Recognising a helical surface on an ArsR family regulator

The site on this ArsR family transcriptional regulator from Candidatus Lokiarchaeota poses a problem of mixed chemistry. Its helices and loops set aromatic rings and aliphatic groups among amides and charges of both signs. An antibody must cover the oily parts while compensating the polar groups for the water it displaces. All structures and binding effects described here are computational predictions, not experimental measurements.

The target sequence is: MVDHAFYLKAVNNPIRREMLRFLNEVEKTSQEDLFEKLKANNILDKEDVFKYNIDYLIQADCVKKIEEDGNKINFKILQAGKVIEKY

The starting antibody Fv is: VH: QVQLQQSGAELARPGASVKLSCKASGYTFTRADLSWVKQRTGQGLEWIGENAPIIDSAYHNEKFRGKATLTADKSSSTAYVQLSSLTSEDSAVYFCARSLFETSETYWGQGTLVTVSA VL: DVLMTQTPLSLPVSLGDQASISCRSSQSLLDFLGNNLLEWYLQKPGQSPKLLIYKASNRASGVPDRFSGSGSGTDFTLKISRVEAEDLGVYYCFQSYLLPYTFGGGTKLEIK

Numbering runs sequentially along each chain. Antibody residues carry the prefix VH or VL, and those without one belong to the target.

In the starting model, VH E50, VH A52, VH I55 and VH Y59 gather around the helical residue Y52. VH F101 lies against A5, F6 and K9, while VH R31, VH D33 and VH R65 form salt bridges with D3, K9 and D48, respectively. The light chain engages the region around N12 and P14. Each trial alters the working design, the best found up to that point, and is judged against it.

The first trial combines VH S104D in CDR-H3 with VL L37D in CDR-L1, and predicted binding is improved. VH 104 has no lasting target contact as either residue, and VL 37 only grazes N12 before and after, although VL F32 gains a contact with P14. The added carboxylates may act indirectly, through loop shape or overall charge, but their shares cannot be separated. Both edits enter the working design.

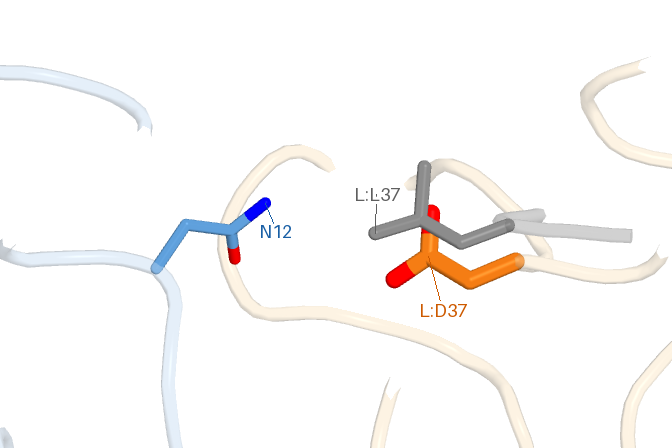
VL L37D is shown near N12, with the old side chain gray, the new one orange and the target's residues blue. Only one of the repeated predictions is pictured each time, with dashes for its possible hydrogen bonds; some don't hold up in repeat predictions, and the text doesn't count them.

With VH D33Y in CDR-H1, the antibody is predicted to bind worse. The aspartate forms a salt bridge with K9 and a hydrogen bond with Y56, whereas the tyrosine simply rests against K9. Lost contacts need not be the cause, since a large ring may itself fit poorly here. The aspartate stays.

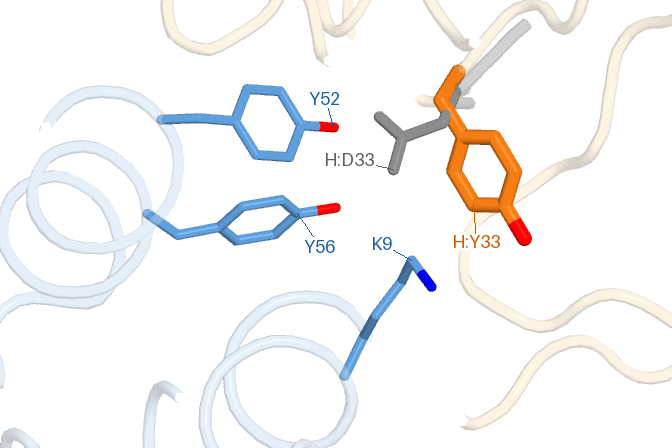
VH D33Y is shown with target residues K9, Y52 and Y56.

VL L33S, in CDR-L1, leaves predicted binding essentially unchanged. Leucine lies against L8 and N12; serine gives up L8 but hydrogen-bonds to N12, including through a backbone group. Polar bonding seems to make up for the lost hydrophobic contact, and the working design keeps leucine.

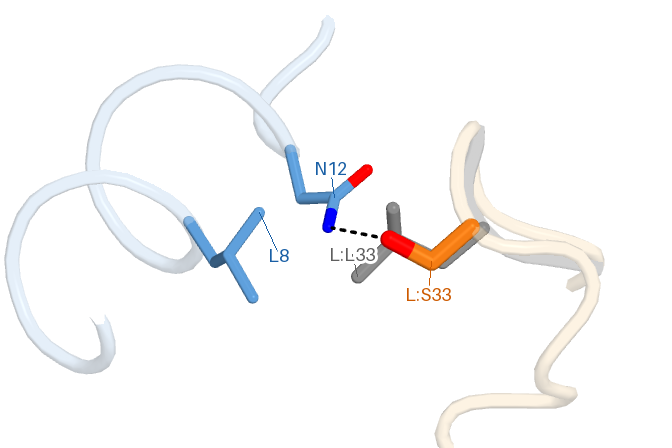
VL L33S is shown with target residues L8 and N12.

When VL D31T and VL F32Q are made together in CDR-L1, the modelled interface deteriorates sharply. Threonine preserves the aspartate's hydrogen bond and contact with N12. Glutamine retains only R17 from the phenylalanine's partners, losing N12, with its backbone hydrogen bond, and P14. A new backbone hydrogen bond between VL Y97 and N13 does not compensate. Removing the ring is a plausible cause, but so is removing the charge, and both edits are dropped.

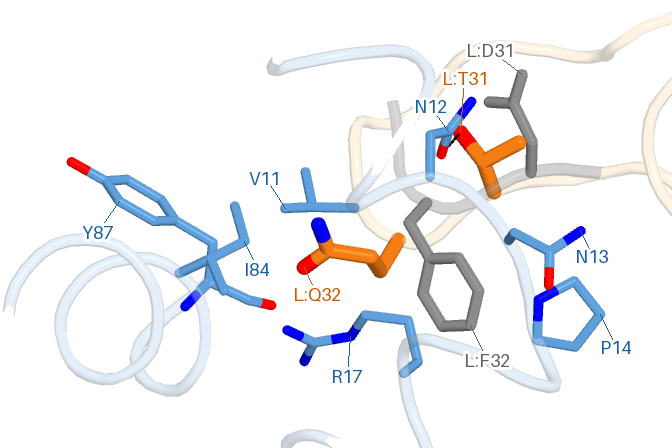
VL D31T and VL F32Q are shown with target residues including N12, N13, P14 and R17.

VL L99I in CDR-L3 is predicted to be harmless but no help. Leucine brushes N13 and N53, and its isomer brushes I15, Y52 and N53. Nearby, VL F32 gains contact with N13 and VL L98 with I15. Moving the branch point apparently reshuffles weak contacts to little effect, so the edit is not kept.

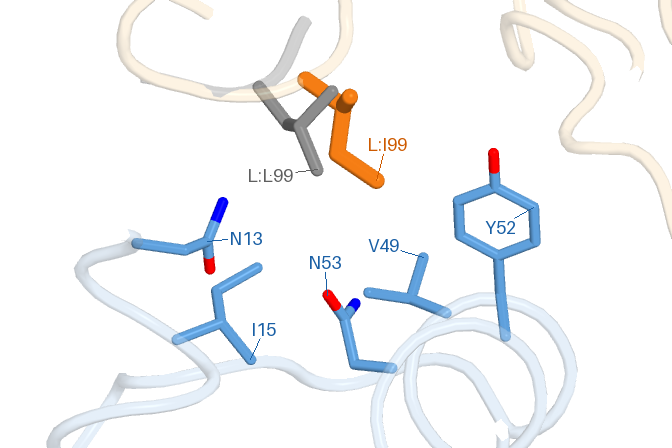
VL L99I is shown with target residues N13, I15, V49, Y52 and N53.

After VL L33E, predicted binding is again about the same. Glutamate keeps the leucine's contact with L8, presumably through its methylene groups, and meets N12 with a hydrogen bond. The position seems to accept hydrophobic, polar and acidic side chains alike. Leucine remains.

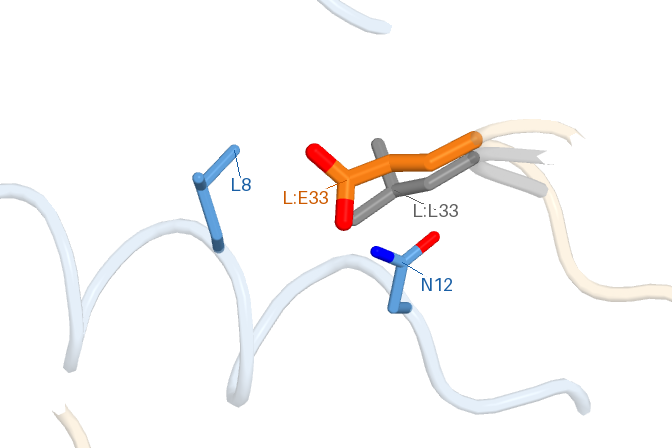
VL L33E is shown with target residues L8 and N12.

The modelled interaction gets stronger with VL L99P. Proline keeps only a glancing contact with N13, dropping the one with N53, while in the other chain VH S57 comes to lie against Y52. The direct contacts do not explain the gain; a more compact side chain may let the surrounding loops settle better. Proline joins the working design.

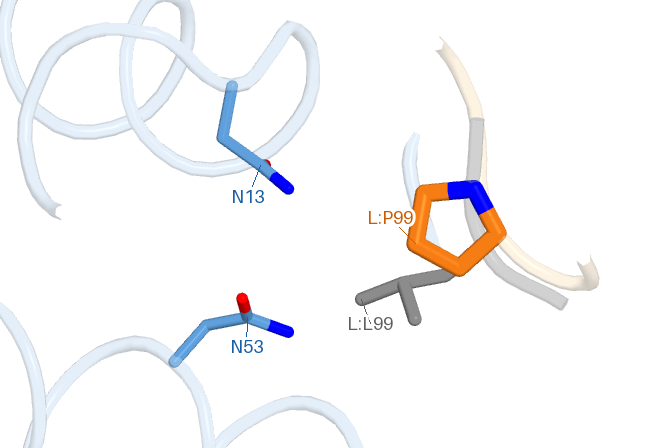
VL L99P is shown with target residues N13 and N53.

The next trial pairs VH Y59F in CDR-H2 with VL D31S, and predicted binding is reduced. Phenylalanine covers V49 and Y52 as tyrosine does. Serine keeps the hydrogen bond to N12 without the aspartate's close packing, and the framework residue VH R65 loses a contact with K46. The looser fit at N12 may matter, though the missing tyrosine hydroxyl cannot be excluded. Neither edit is adopted.

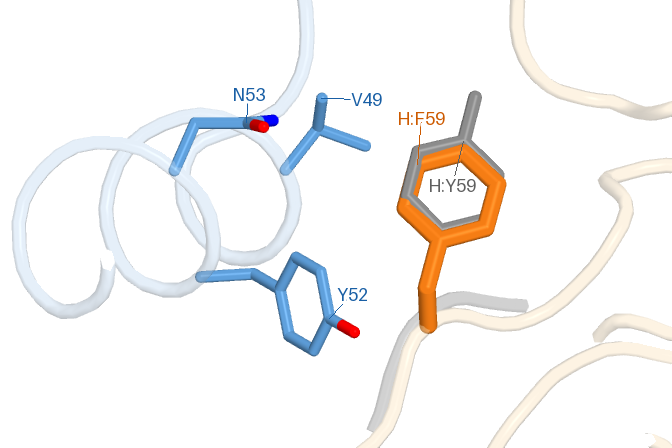
VH Y59F is shown with target residues V49, Y52 and N53.

VH S57D in CDR-H2 makes no appreciable difference to predicted binding. Aspartate keeps the serine's contact with Y52 and adds a salt bridge to K51, but it also comes close to the negative charge of D55. Attraction and repulsion may roughly cancel, which is why a new salt bridge must be judged together with its neighbours. Serine is retained.

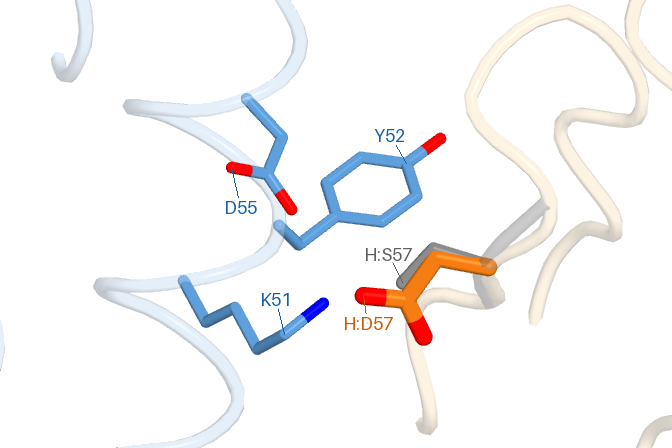
VH S57D is shown with target residues K51, Y52 and D55.

VL D31L is predicted to be harmful. Leucine lies against N12 and N13, but its side chain cannot supply the aspartate's hydrogen bond. VL F32 loses its backbone bond to N12 and its contact with P14, picking up V11 and I84, while VL N35 gains a hydrogen bond to N12. The aspartate probably both engages the target's amide and helps position the neighbouring ring. It stays in place.

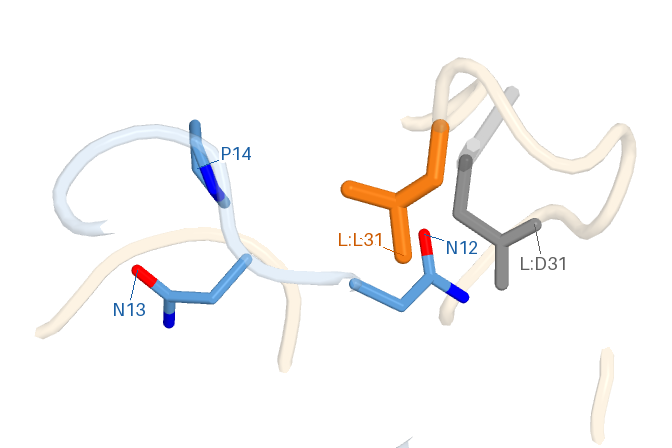
VL D31L is shown with target residues N12, N13 and P14.

With VL P99A, the modelled interaction is about as strong as before. Alanine lacks even the proline's light touch on N13. VL L98 gains I15, while the contacts of VH S57 with Y52, VH R65 with K46 and VL L33 with L8 disappear. Since alanine does as well as proline, the earlier gain over leucine more likely reflects small size than a rigid ring. The working design keeps proline.

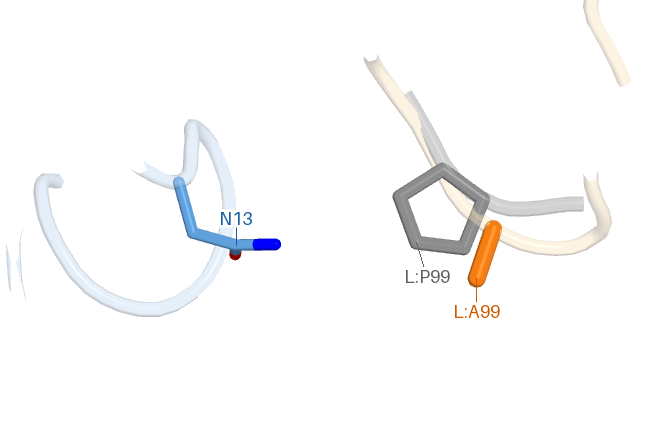
VL P99A is shown with target residue N13.

Combining VH E50Y in CDR-H2 with VH E102Y in CDR-H3 gives a design predicted to bind much worse. At VH 50, tyrosine hydrogen-bonds to Y52 and lies against it, just as glutamate does; at VH 102, either residue merely skims A5. VH R65 loses K46, but so little change in contacts hardly explains the result. Added bulk or lost negative charge at either position could be responsible, and both glutamates stay.

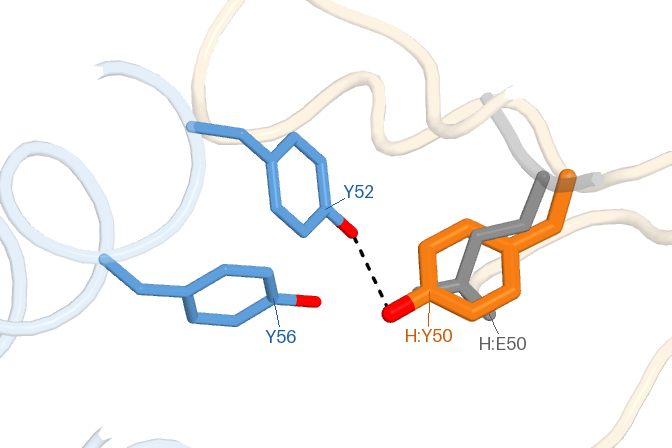
VH E50Y is shown with target residues Y52 and Y56.

VH S57V together with VL L98K in CDR-L3 greatly reduces predicted binding. Valine still touches Y52 and lysine still touches P14, so the contacts offer no explanation. One edit replaces a hydroxyl with a branched hydrocarbon and the other puts a charge beside a nonpolar ring, but this trial cannot apportion the cost. Both are discarded.

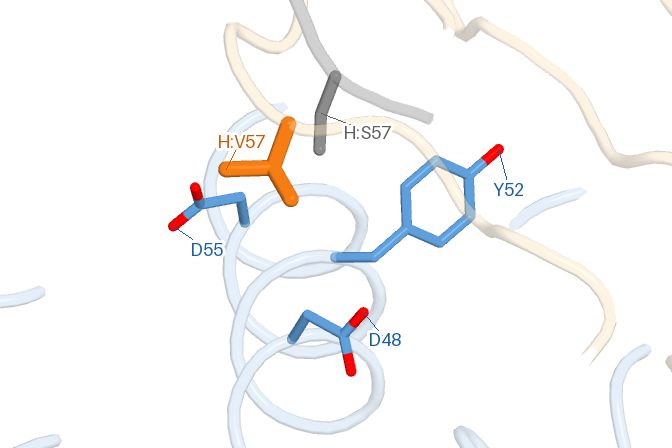
VH S57V is shown with target residues D48, Y52 and D55.

For VH D33I, predicted binding is roughly unchanged. Isoleucine forfeits the salt bridge to K9 and the hydrogen bond and packing with Y56, and only grazes Y52 and Y56. Those polar bonds may do little more than repay the cost of stripping water from a carboxylate. The earlier penalty for tyrosine therefore looks more like a matter of size or shape than of lost charge. Aspartate is kept.

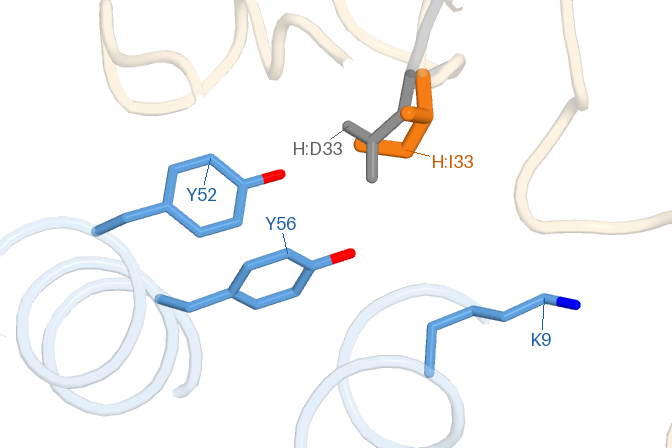
VH D33I is shown with target residues K9, Y52 and Y56.

Made alone, VL L98K weakens the modelled interaction. Lysine touches P14 as leucine does, but the proline ring offers nothing to an ammonium group, which probably makes the hydrocarbon the better partner. The loss is smaller than with the paired edits, suggesting that VH S57V adds a cost in that combination. Leucine stays.

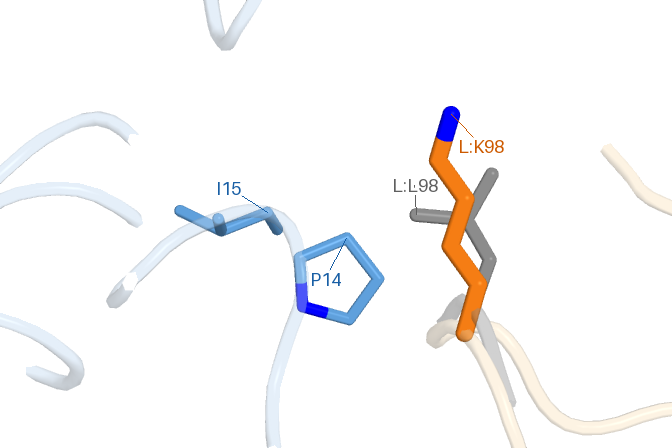
VL L98K is shown with target residues P14 and I15.

On making VH S57W, the modelled interface deteriorates. Serine touches only Y52, whereas tryptophan spreads across D48, K51 and Y52 and hydrogen-bonds to the backbone of D48. The broader contact evidently brings no benefit, perhaps because the indole crowds the site or shields charged groups from water. The edit is set aside.

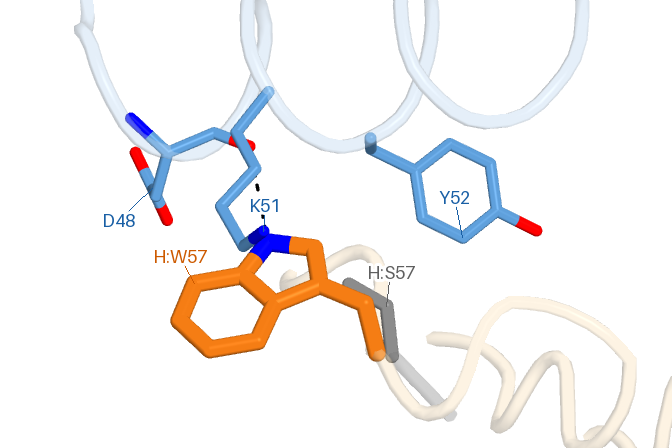
VH S57W is shown with target residues D48, K51 and Y52.

With VH A52F in CDR-H2 and VL F32Y, the antibody is predicted to bind far worse. Its pose shifts, and neither new residue keeps a stable target contact. The alanine's contact with Y52 is gone, as is the phenylalanine's hold on N12, N13, P14 and R17. VH I54 also loses F6, and VH I55 loses Y56. A ring in place of a methyl group could force the surfaces apart, although the added hydroxyl on VL 32 may also contribute. Neither edit is carried forward.

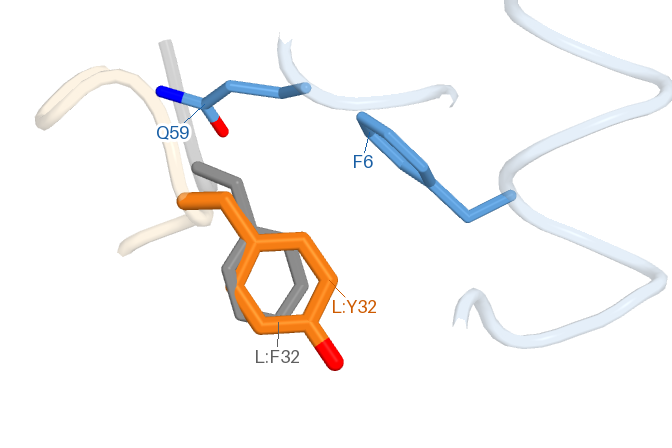
VL F32Y is shown with target residues F6 and Q59, with the old antibody laid onto the new pose.

The best design overall carries VH S104D, VL L37D and VL L99P. Its interface is modelled with confidence, and it is predicted to bind far better than the starting antibody.

Its sequence is: VH: QVQLQQSGAELARPGASVKLSCKASGYTFTRADLSWVKQRTGQGLEWIGENAPIIDSAYHNEKFRGKATLTADKSSSTAYVQLSSLTSEDSAVYFCARSLFETDETYWGQGTLVTVSA VL: DVLMTQTPLSLPVSLGDQASISCRSSQSLLDFLGNNDLEWYLQKPGQSPKLLIYKASNRASGVPDRFSGSGSGTDFTLKISRVEAEDLGVYYCFQSYLPPYTFGGGTKLEIK

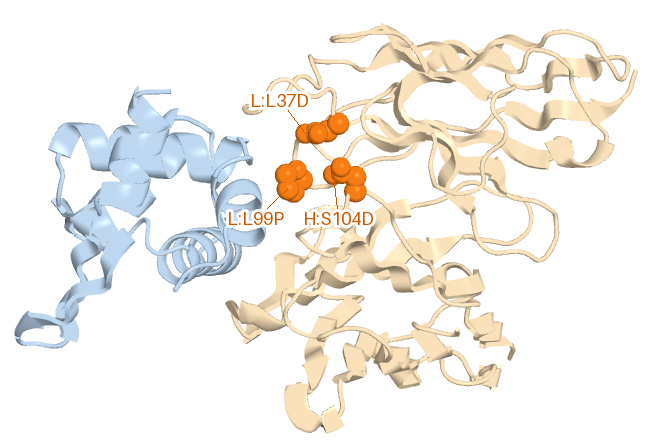
The whole final complex is shown with the target pale blue, the antibody pale orange and the side chains that differ from the start as orange spheres.

The predictions favor a binder that holds both the N12–P14 loop and the helical face around Y52. At the loop, they favor aspartate at VL 31 for hydrogen bonding to N12, and hydrophobic leucine at VL 98 against P14. Phenylalanine at VL 32 spans N12 to R17 and is worth keeping, though it was changed only in paired edits. Around Y52, the favored arrangement has VH E50, a small VH A52 and aromatic VH Y59, likewise tested only in pairs, with serine or aspartate at VH 57. The hydrophobic VH I54, VH I55 and VH F101 and the salt bridges from VH R31 and VH R65 complete the modelled interface but remain untested.

The predicted gains come from positions with little direct contact: proline or alanine at VL 99, and aspartates at VH 104 and VL 37 taken together. VL 33 tolerates varied chemistry, and VH 33 accepts isoleucine as well as aspartate. The predictions weigh against large aromatic side chains at VH 33 and VH 57, leucine at VL 31 and lysine at VL 98, even where such a residue touches as much of the target as the one it replaces.